Interviewer: What is the target, and where does the binder sit?

Designer: It is barstar, the barnase inhibitor, from Actinomycetes. An 85-residue minibinder lays two helices across a surface of helices, strands and loops. Every structure and binding outcome here comes from prediction, not measurement.

Interviewer: The target sequence is MIDLQVRTELGDTVARGDRGFDWTQEFIDLDRSVYPLLSGVCAYLDTVFNQRQVPMLLEELDRLPEGRVLSEASRGEIRRLCSMVSERSHCYLWFVGD

The starting binder is SAFAALSEANQIKAVEAAGANIINQLENDGPEMSNSELFLIVRNARQLRRQMKRSRSKKVRQMAREFKREIERELARLGLFVPID

Computed backbone of the complex, before any changes:
Amino acid sequence: MIDLQVRTELGDTVARGDRGFDWTQEFIDLDRSVYPLLSGVCAYLDTVFNQRQVPMLLEELDRLPEGRVLSEASRGEIRRLCSMVSERSHCYLWFVGD
Amino acid sequence: SAFAALSEANQIKAVEAAGANIINQLENDGPEMSNSELFLIVRNARQLRRQMKRSRSKKVRQMAREFKREIERELARLGLFVPID
């Protein structure tokens, strides 16, 4: 299970996704050359993206095959939280592992 | 744990992907990172290396050594002499 949060530089959570998502075999099988950011997300570590990485992360989401890897609900949540990170300095998108 | 439950092949794939992500962040964004961002990167690198060192796979444990060298090389290029243990 991976949870989504937006945190400040000091670690305070300012937003959360509604639900986590599963770290599935489809996620493990992502091609690093096509999905360099998403492929690094996993359930055993936290993964943090800064404001400068948000445009690339959003492009990777747009390239995912429909109905595979991430549900439309999860994609929508990631896009919403990415928008918040884009609008505010010193905010970071966290994929929180177990 | 999620990592321990993976096959050796999937452990290798997962650590290669997570490791490459950390290295790419340093290579592409390192000079622009704040001290807080660098601290997070170093913490994440240490966590990944710890996971690899505890793996039942000899191959994954060997990859931990190479990952340490790569991270410390990138940190040194940024003027940071921080061991990843």

The first swap is N44M, where binder Asn44 only grazes target Asp46. How does it look for binding?

Designer: Very promising: predicted binding improves greatly. Met44 lies against target Asp46, Thr47 and Val48, probably because a longer side chain can reach along that strand. This candidate becomes the reference, the design that each candidate builds on and is compared with until one beats it.

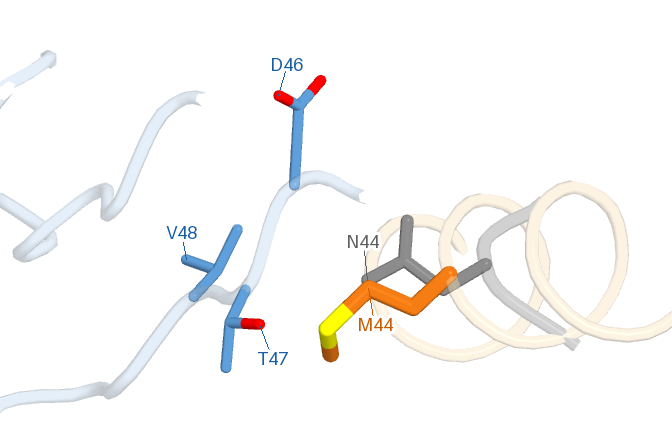
N44M beside target Asp46, Thr47 and Val48, with the old side chain gray, the new one orange and target residues blue. Throughout, dashed lines are the polar contacts of just the one model drawn; the description keeps to bonds found in a majority of the models.

Interviewer: Binder Met33 brushes target Asn50, Arg52 and Gln53, while binder Glu37 salt-bridges Arg52 and touches target Tyr92. Is M33L/E37A a stronger binder?

Designer: No, it is predicted to be much weaker. Both new residues make only faint contact. Losing the salt bridge is a plausible cause, although binder Glu32 picks one up with Arg52 and either swap could be responsible.

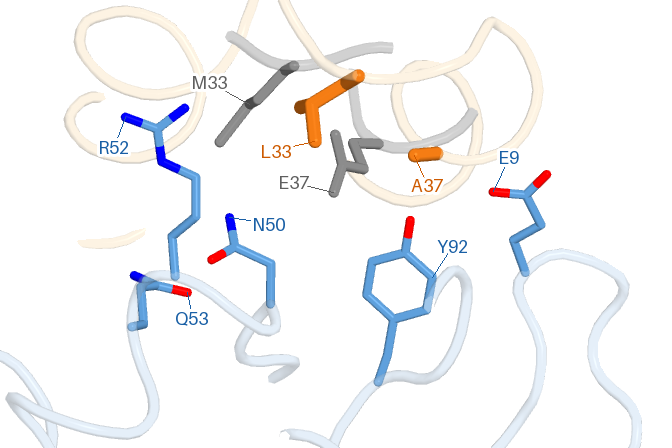
M33L/E37A with target Glu9, Asn50, Arg52, Gln53 and Tyr92.

Interviewer: Binder Ala17 rests on target Ser39, and binder Glu32 on target Arg52. How does A17E/E32T change binding?

Designer: It sharply erodes predicted binding. Glu17 touches target Arg32 and Ser39, Thr32 has no lasting contact, and binder Asn10 lets go of target Gln25 and Ile28. The bulkier Glu17 may displace the first helix, but the swaps' effects can't be separated.

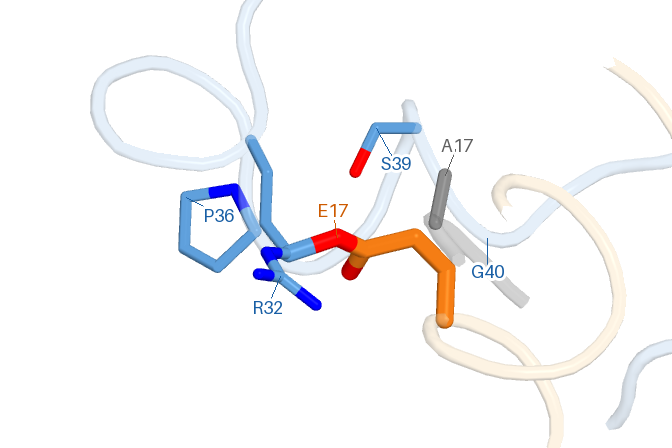
A17E with target Arg32, Pro36, Ser39 and Gly40.

Interviewer: Binder Glu16 hardly reaches target Arg32, and binder Glu37 still holds target Arg52 and Tyr92. Rate E16R/E37D.

Designer: Beneficial, by the prediction, so both swaps join the reference. Asp37 keeps the salt bridge, touches target Asn50 and hydrogen-bonds to Tyr92 through side chain and backbone. Arg16 lies against target Arg32 despite their like charges. The shorter acid may fit more snugly, though it can't take sole credit.

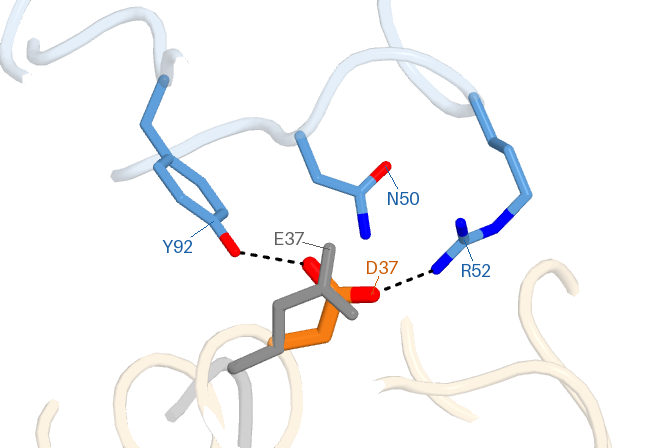
E37D with target Asn50, Arg52 and Tyr92.

Interviewer: Binder Leu6 sits on target Trp23, and binder Leu48 on target Leu45. How does L6Y/L48M look?

Designer: Poor; modelled binding deteriorates. Both residues keep their partners, so the direct contacts don't explain the drop. Elsewhere, binder Ala14 loses its backbone hydrogen bond to target Tyr44.

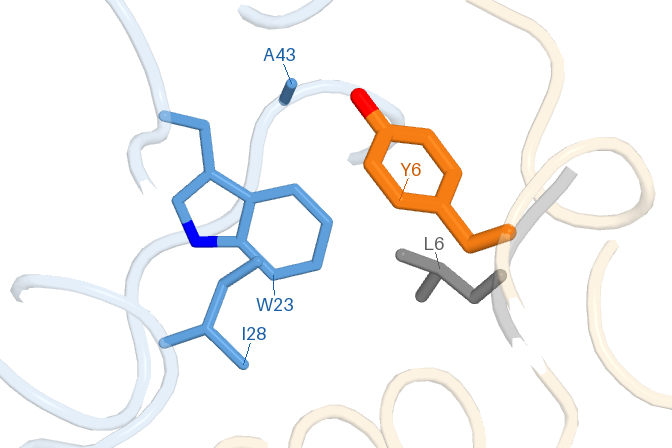
L6Y with target Trp23, Ile28 and Ala43.

Interviewer: Binder Asn10 hydrogen-bonds to target Gln25 and touches Ile28. Binder Asn21 bonds to target Leu37's backbone and lies against Leu37, Gly40 and Phe49. Is N10L/N21W stronger?

Designer: No, it is expected to bind far more weakly. Leu10 keeps Ile28, but its side chain cannot hydrogen-bond. Trp21 retains the old contacts and adds target Thr47, while binder Leu6 leaves target Trp23. The missing bond, the large ring or both may unseat the helix.

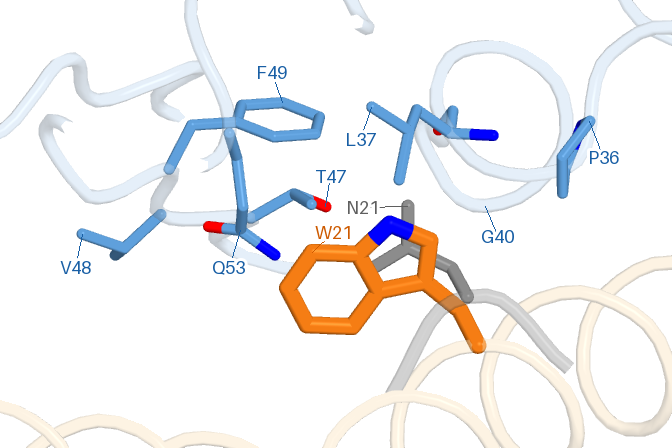
N21W with target Leu37, Gly40, Thr47 and Phe49.

Interviewer: Binder Ala14 contacts target Trp23 and Tyr44, binder Asn28 bonds to target Gln53 and touches Met56, and binder Leu48 meets target Leu45. What does A14L/N28Q/L48M do?

Designer: It erodes computed binding. Leu14 keeps Trp23 but loses Tyr44, Gln28 shifts to target Arg52 and bonds to its backbone, and Met48 stays on Leu45. L48M has now appeared in two weaker candidates, which makes it suspect without isolating it.

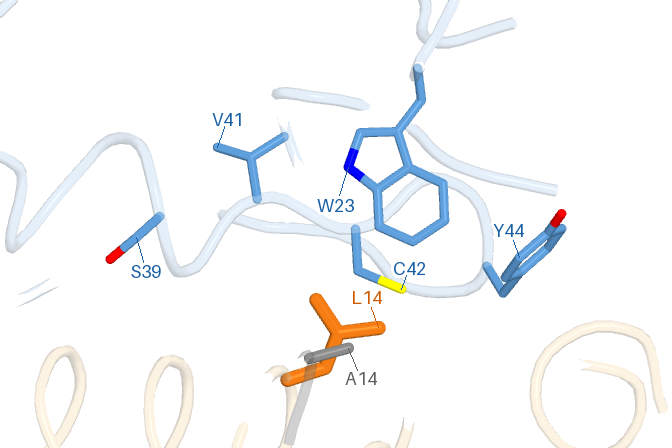
A14L with target Trp23, Ser39, Val41, Cys42 and Tyr44.

Interviewer: Rate A14I/A17G, which replaces that same Ala14 along with binder Ala17, the neighbour of target Ser39.

Designer: Most likely neutral, going by the prediction. Ile14 touches target Trp23, Ile28 and Cys42 but gives up Tyr44, and Gly17 only skims the surface. The gains and losses may cancel.

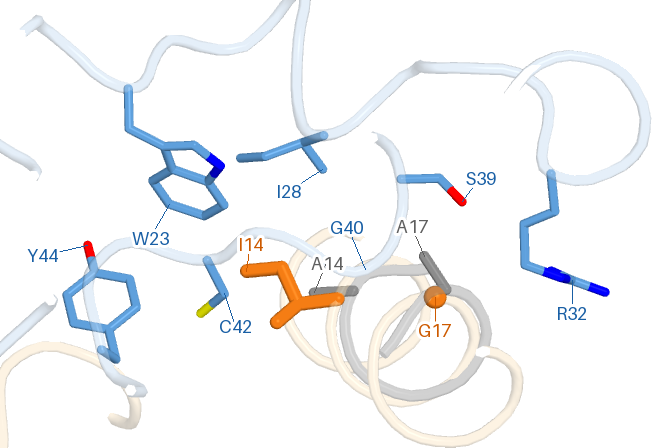
A14I/A17G with target Trp23, Ile28, Ser39, Cys42 and Tyr44.

Interviewer: How does L48F look by itself, at the binder leucine facing target Leu45?

Designer: Very poor; predicted binding falls steeply. Phe48 still meets Leu45, but binder Ala14 loses target Tyr44 and binder Gln25 loses target Phe49. Leucine's shape seems to matter, and a rigid ring may shift how the whole binder sits.

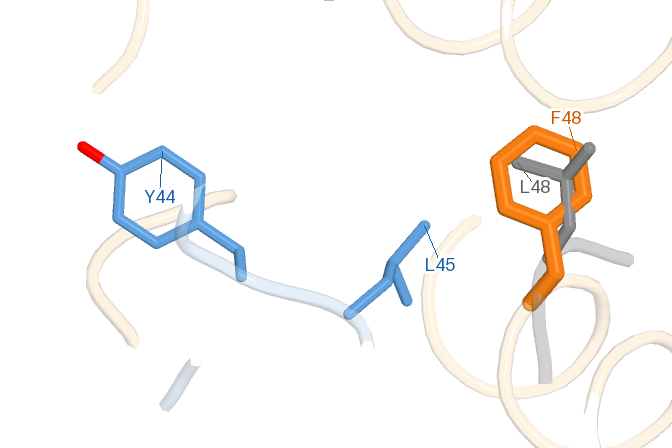
L48F with target Tyr44 and Leu45.

Interviewer: Binder Gln51 leans on target Tyr44. Is Q51V stronger?

Designer: No, it is predicted to bind about as well. Val51 touches the same ring, suggesting that this contact doesn't need glutamine's amide.

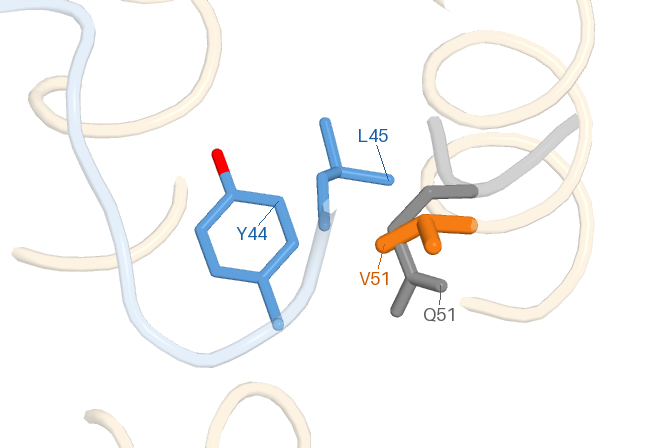
Q51V with target Tyr44 and Leu45.

Interviewer: Binder Ala2 touches target Ala43, binder Glu32 now only grazes target Arg52, and binder Gln51 remains on Tyr44. How does A2G/E32R/Q51L change binding?

Designer: It boosts predicted binding, and all three swaps enter the reference. Leu51 spans target Tyr44 and Leu45, while Gly2 just brushes Tyr44. Binder Arg32 lies against target Arg52, a like-charge pairing that arginines' flat ends can sometimes accommodate. Wider hydrophobic coverage by Leu51 is a reasonable explanation, though no swap is isolated.

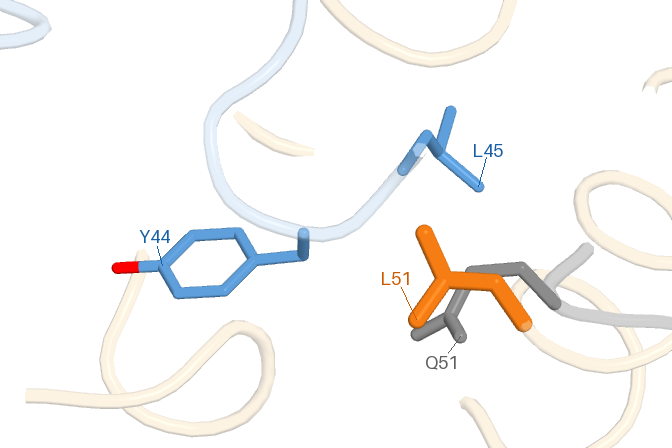
Q51L with target Tyr44 and Leu45.

Interviewer: In this reference, binder Asn21 rests on target Gly40. Rate N21L.

Designer: Neutral, as modelled. Leu21 adds target Leu37 and Phe49, but binder Gln25 loses its hydrogen bond to target Val48's backbone, perhaps offsetting the extra hydrophobic contact.

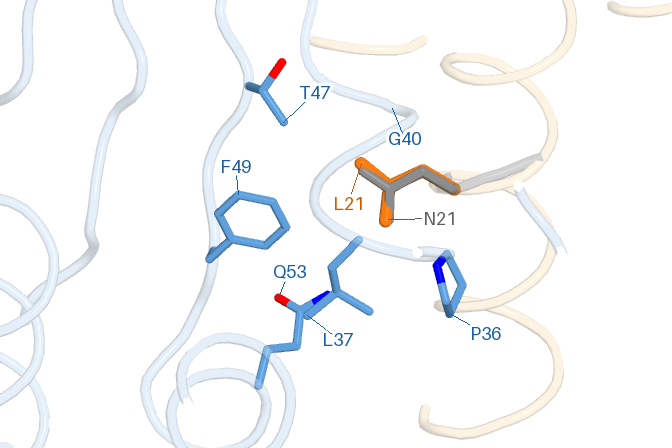
N21L with target Leu37, Gly40 and Phe49.

Interviewer: Binder Arg16 adjoins target Arg32, and binder Leu40 sits on target Tyr92 and Trp94. How does R16Y/L40Y look?

Designer: Unremarkable, with predicted binding about the same. Tyr16 keeps its contact without the like charge. Tyr40 keeps both aromatics, adds target Val48 and Glu9, and bonds to Glu9's backbone. However, binder Ser36 switches its hydrogen bond from Glu9 to Tyr92, and binder Gln25 loses Val48, so this may be an even trade.

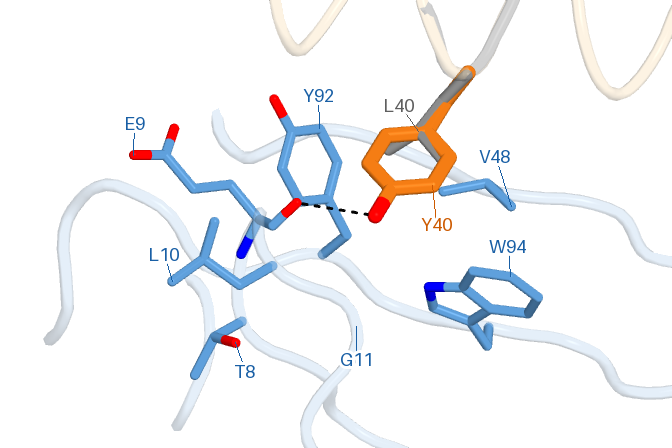
L40Y with target Glu9, Val48, Tyr92 and Trp94.

Interviewer: Binder Ala17 touches target Arg32 and Ser39, binder Asn21 target Gly40, and binder Met44 target Thr47 and Val48. Is A17G/N21L/M44Q stronger?

Designer: No, its computed binding is similar. Gly17 makes little contact, and Leu21 again adds target Leu37 and Phe49. Gln44 keeps methionine's partners and bonds to Val48's backbone, which suggests that reach matters more than hydrophobicity there.

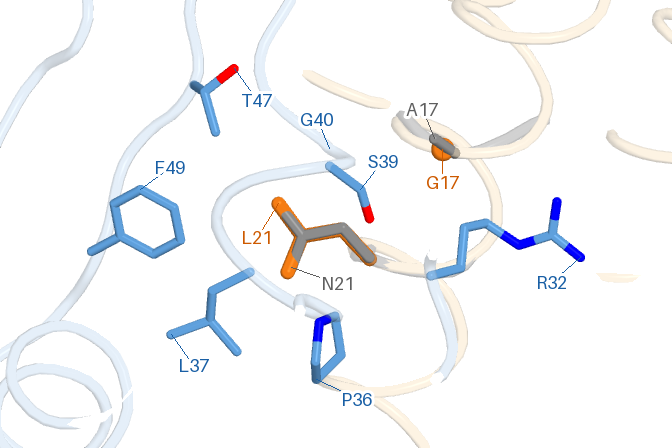
A17G/N21L with target Arg32, Leu37, Ser39, Gly40 and Phe49.

Interviewer: Binder Asp37 salt-bridges target Arg52 and hydrogen-bonds to Tyr92. What does D37R do?

Designer: It weakens predicted binding. Arg37 loses both partners, instead touching target Asn50 and bonding to Gln53, which binder Gln25 no longer bonds to. As a lone swap, it supports the idea that this spot prefers an acid.

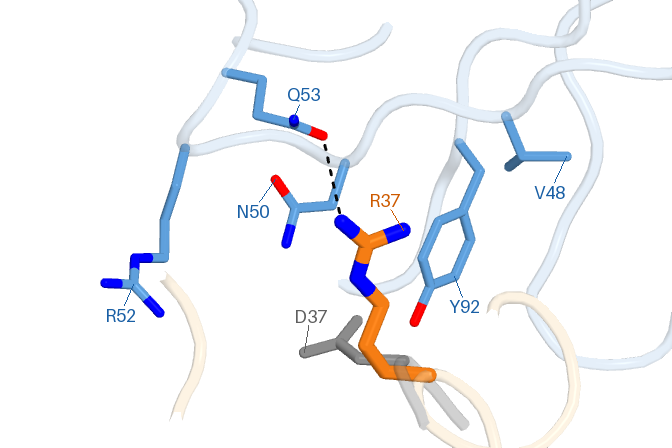
D37R with target Asn50, Arg52, Gln53 and Tyr92.

Interviewer: Rate R16L/L40Y, again changing the binder's arginine beside target Arg32 and its leucine on target Tyr92 and Trp94.

Designer: The expected effect is neutral. Leu16 touches target Arg32, and Tyr40 repeats its contacts, with the same hydrogen bonds traded nearby. Removing the like charge brings no apparent benefit, at least alongside Tyr40.

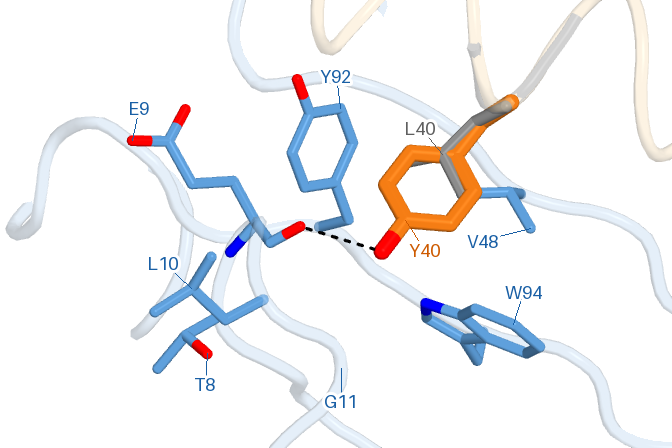
L40Y with target Glu9, Val48, Tyr92 and Trp94.

Interviewer: Binder Phe3 lies on target Tyr44. How does F3W look?

Designer: Unremarkable; modelled binding holds steady. Trp3 keeps Tyr44, while binder Arg16 parts from target Arg32. The larger ring finds no new partner, which may be why it adds nothing.

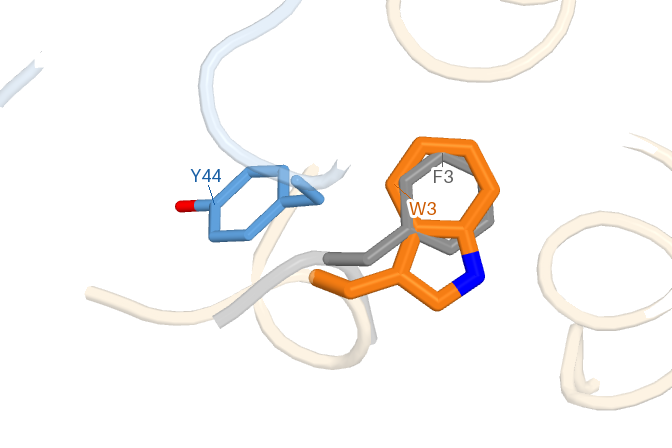
F3W with target Tyr44.

Interviewer: Which design comes out best?

Designer: The reference carrying A2G/E16R/E32R/E37D/N44M/Q51L. It is predicted to bind far better than the start, with a confidently modelled interface.

Its sequence is SGFAALSEANQIKAVRAAGANIINQLENDGPRMSNSDLFLIVRMARQLRRLMKRSRSKKVRQMAREFKREIERELARLGLFVPID

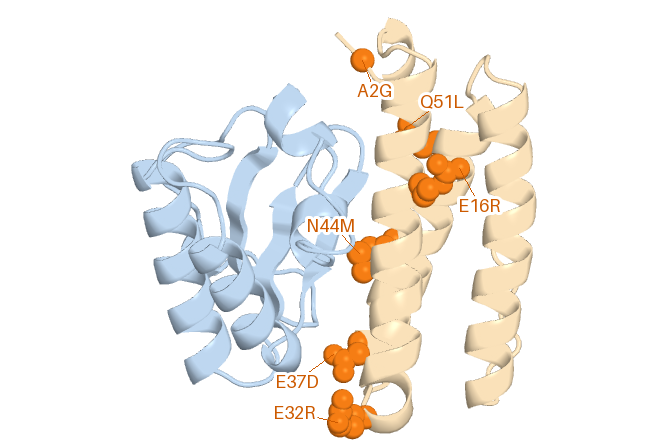
The whole final complex, with the target pale blue, the binder pale orange and side chains that differ from the start as orange spheres.

Interviewer: So what does this target want from a binder?

Designer: On the binder's second helix, the predictions favor an acid at 37 for target Arg52 and Tyr92, and leucine or tyrosine at 40 against target Tyr92 and Trp94. The clearest single gain is a long, flexible side chain at 44 that reaches target Thr47 and Val48. Leucines at 48 and 51 cover the target's Leu45 and Tyr44 patch.

On the first helix, they favor a small residue at 17 and retain a row of polar contacts: binder Asn10 to target Gln25, binder Lys13 to target Asp29, binder Gln25 to target Val48 and Gln53, and binder Asp29 to target Asn50 and Arg52. Binder positions 3 and 16 look more forgiving.

They disfavor arginine at binder position 37 and phenylalanine at 48. Alanine at 37, methionine at 48, glutamate at 17, leucine at 10 and tryptophan at 21 also call for caution, though that evidence comes from combined swaps. Extra contacts often bring no predicted gain when existing hydrogen bonds are lost along the way.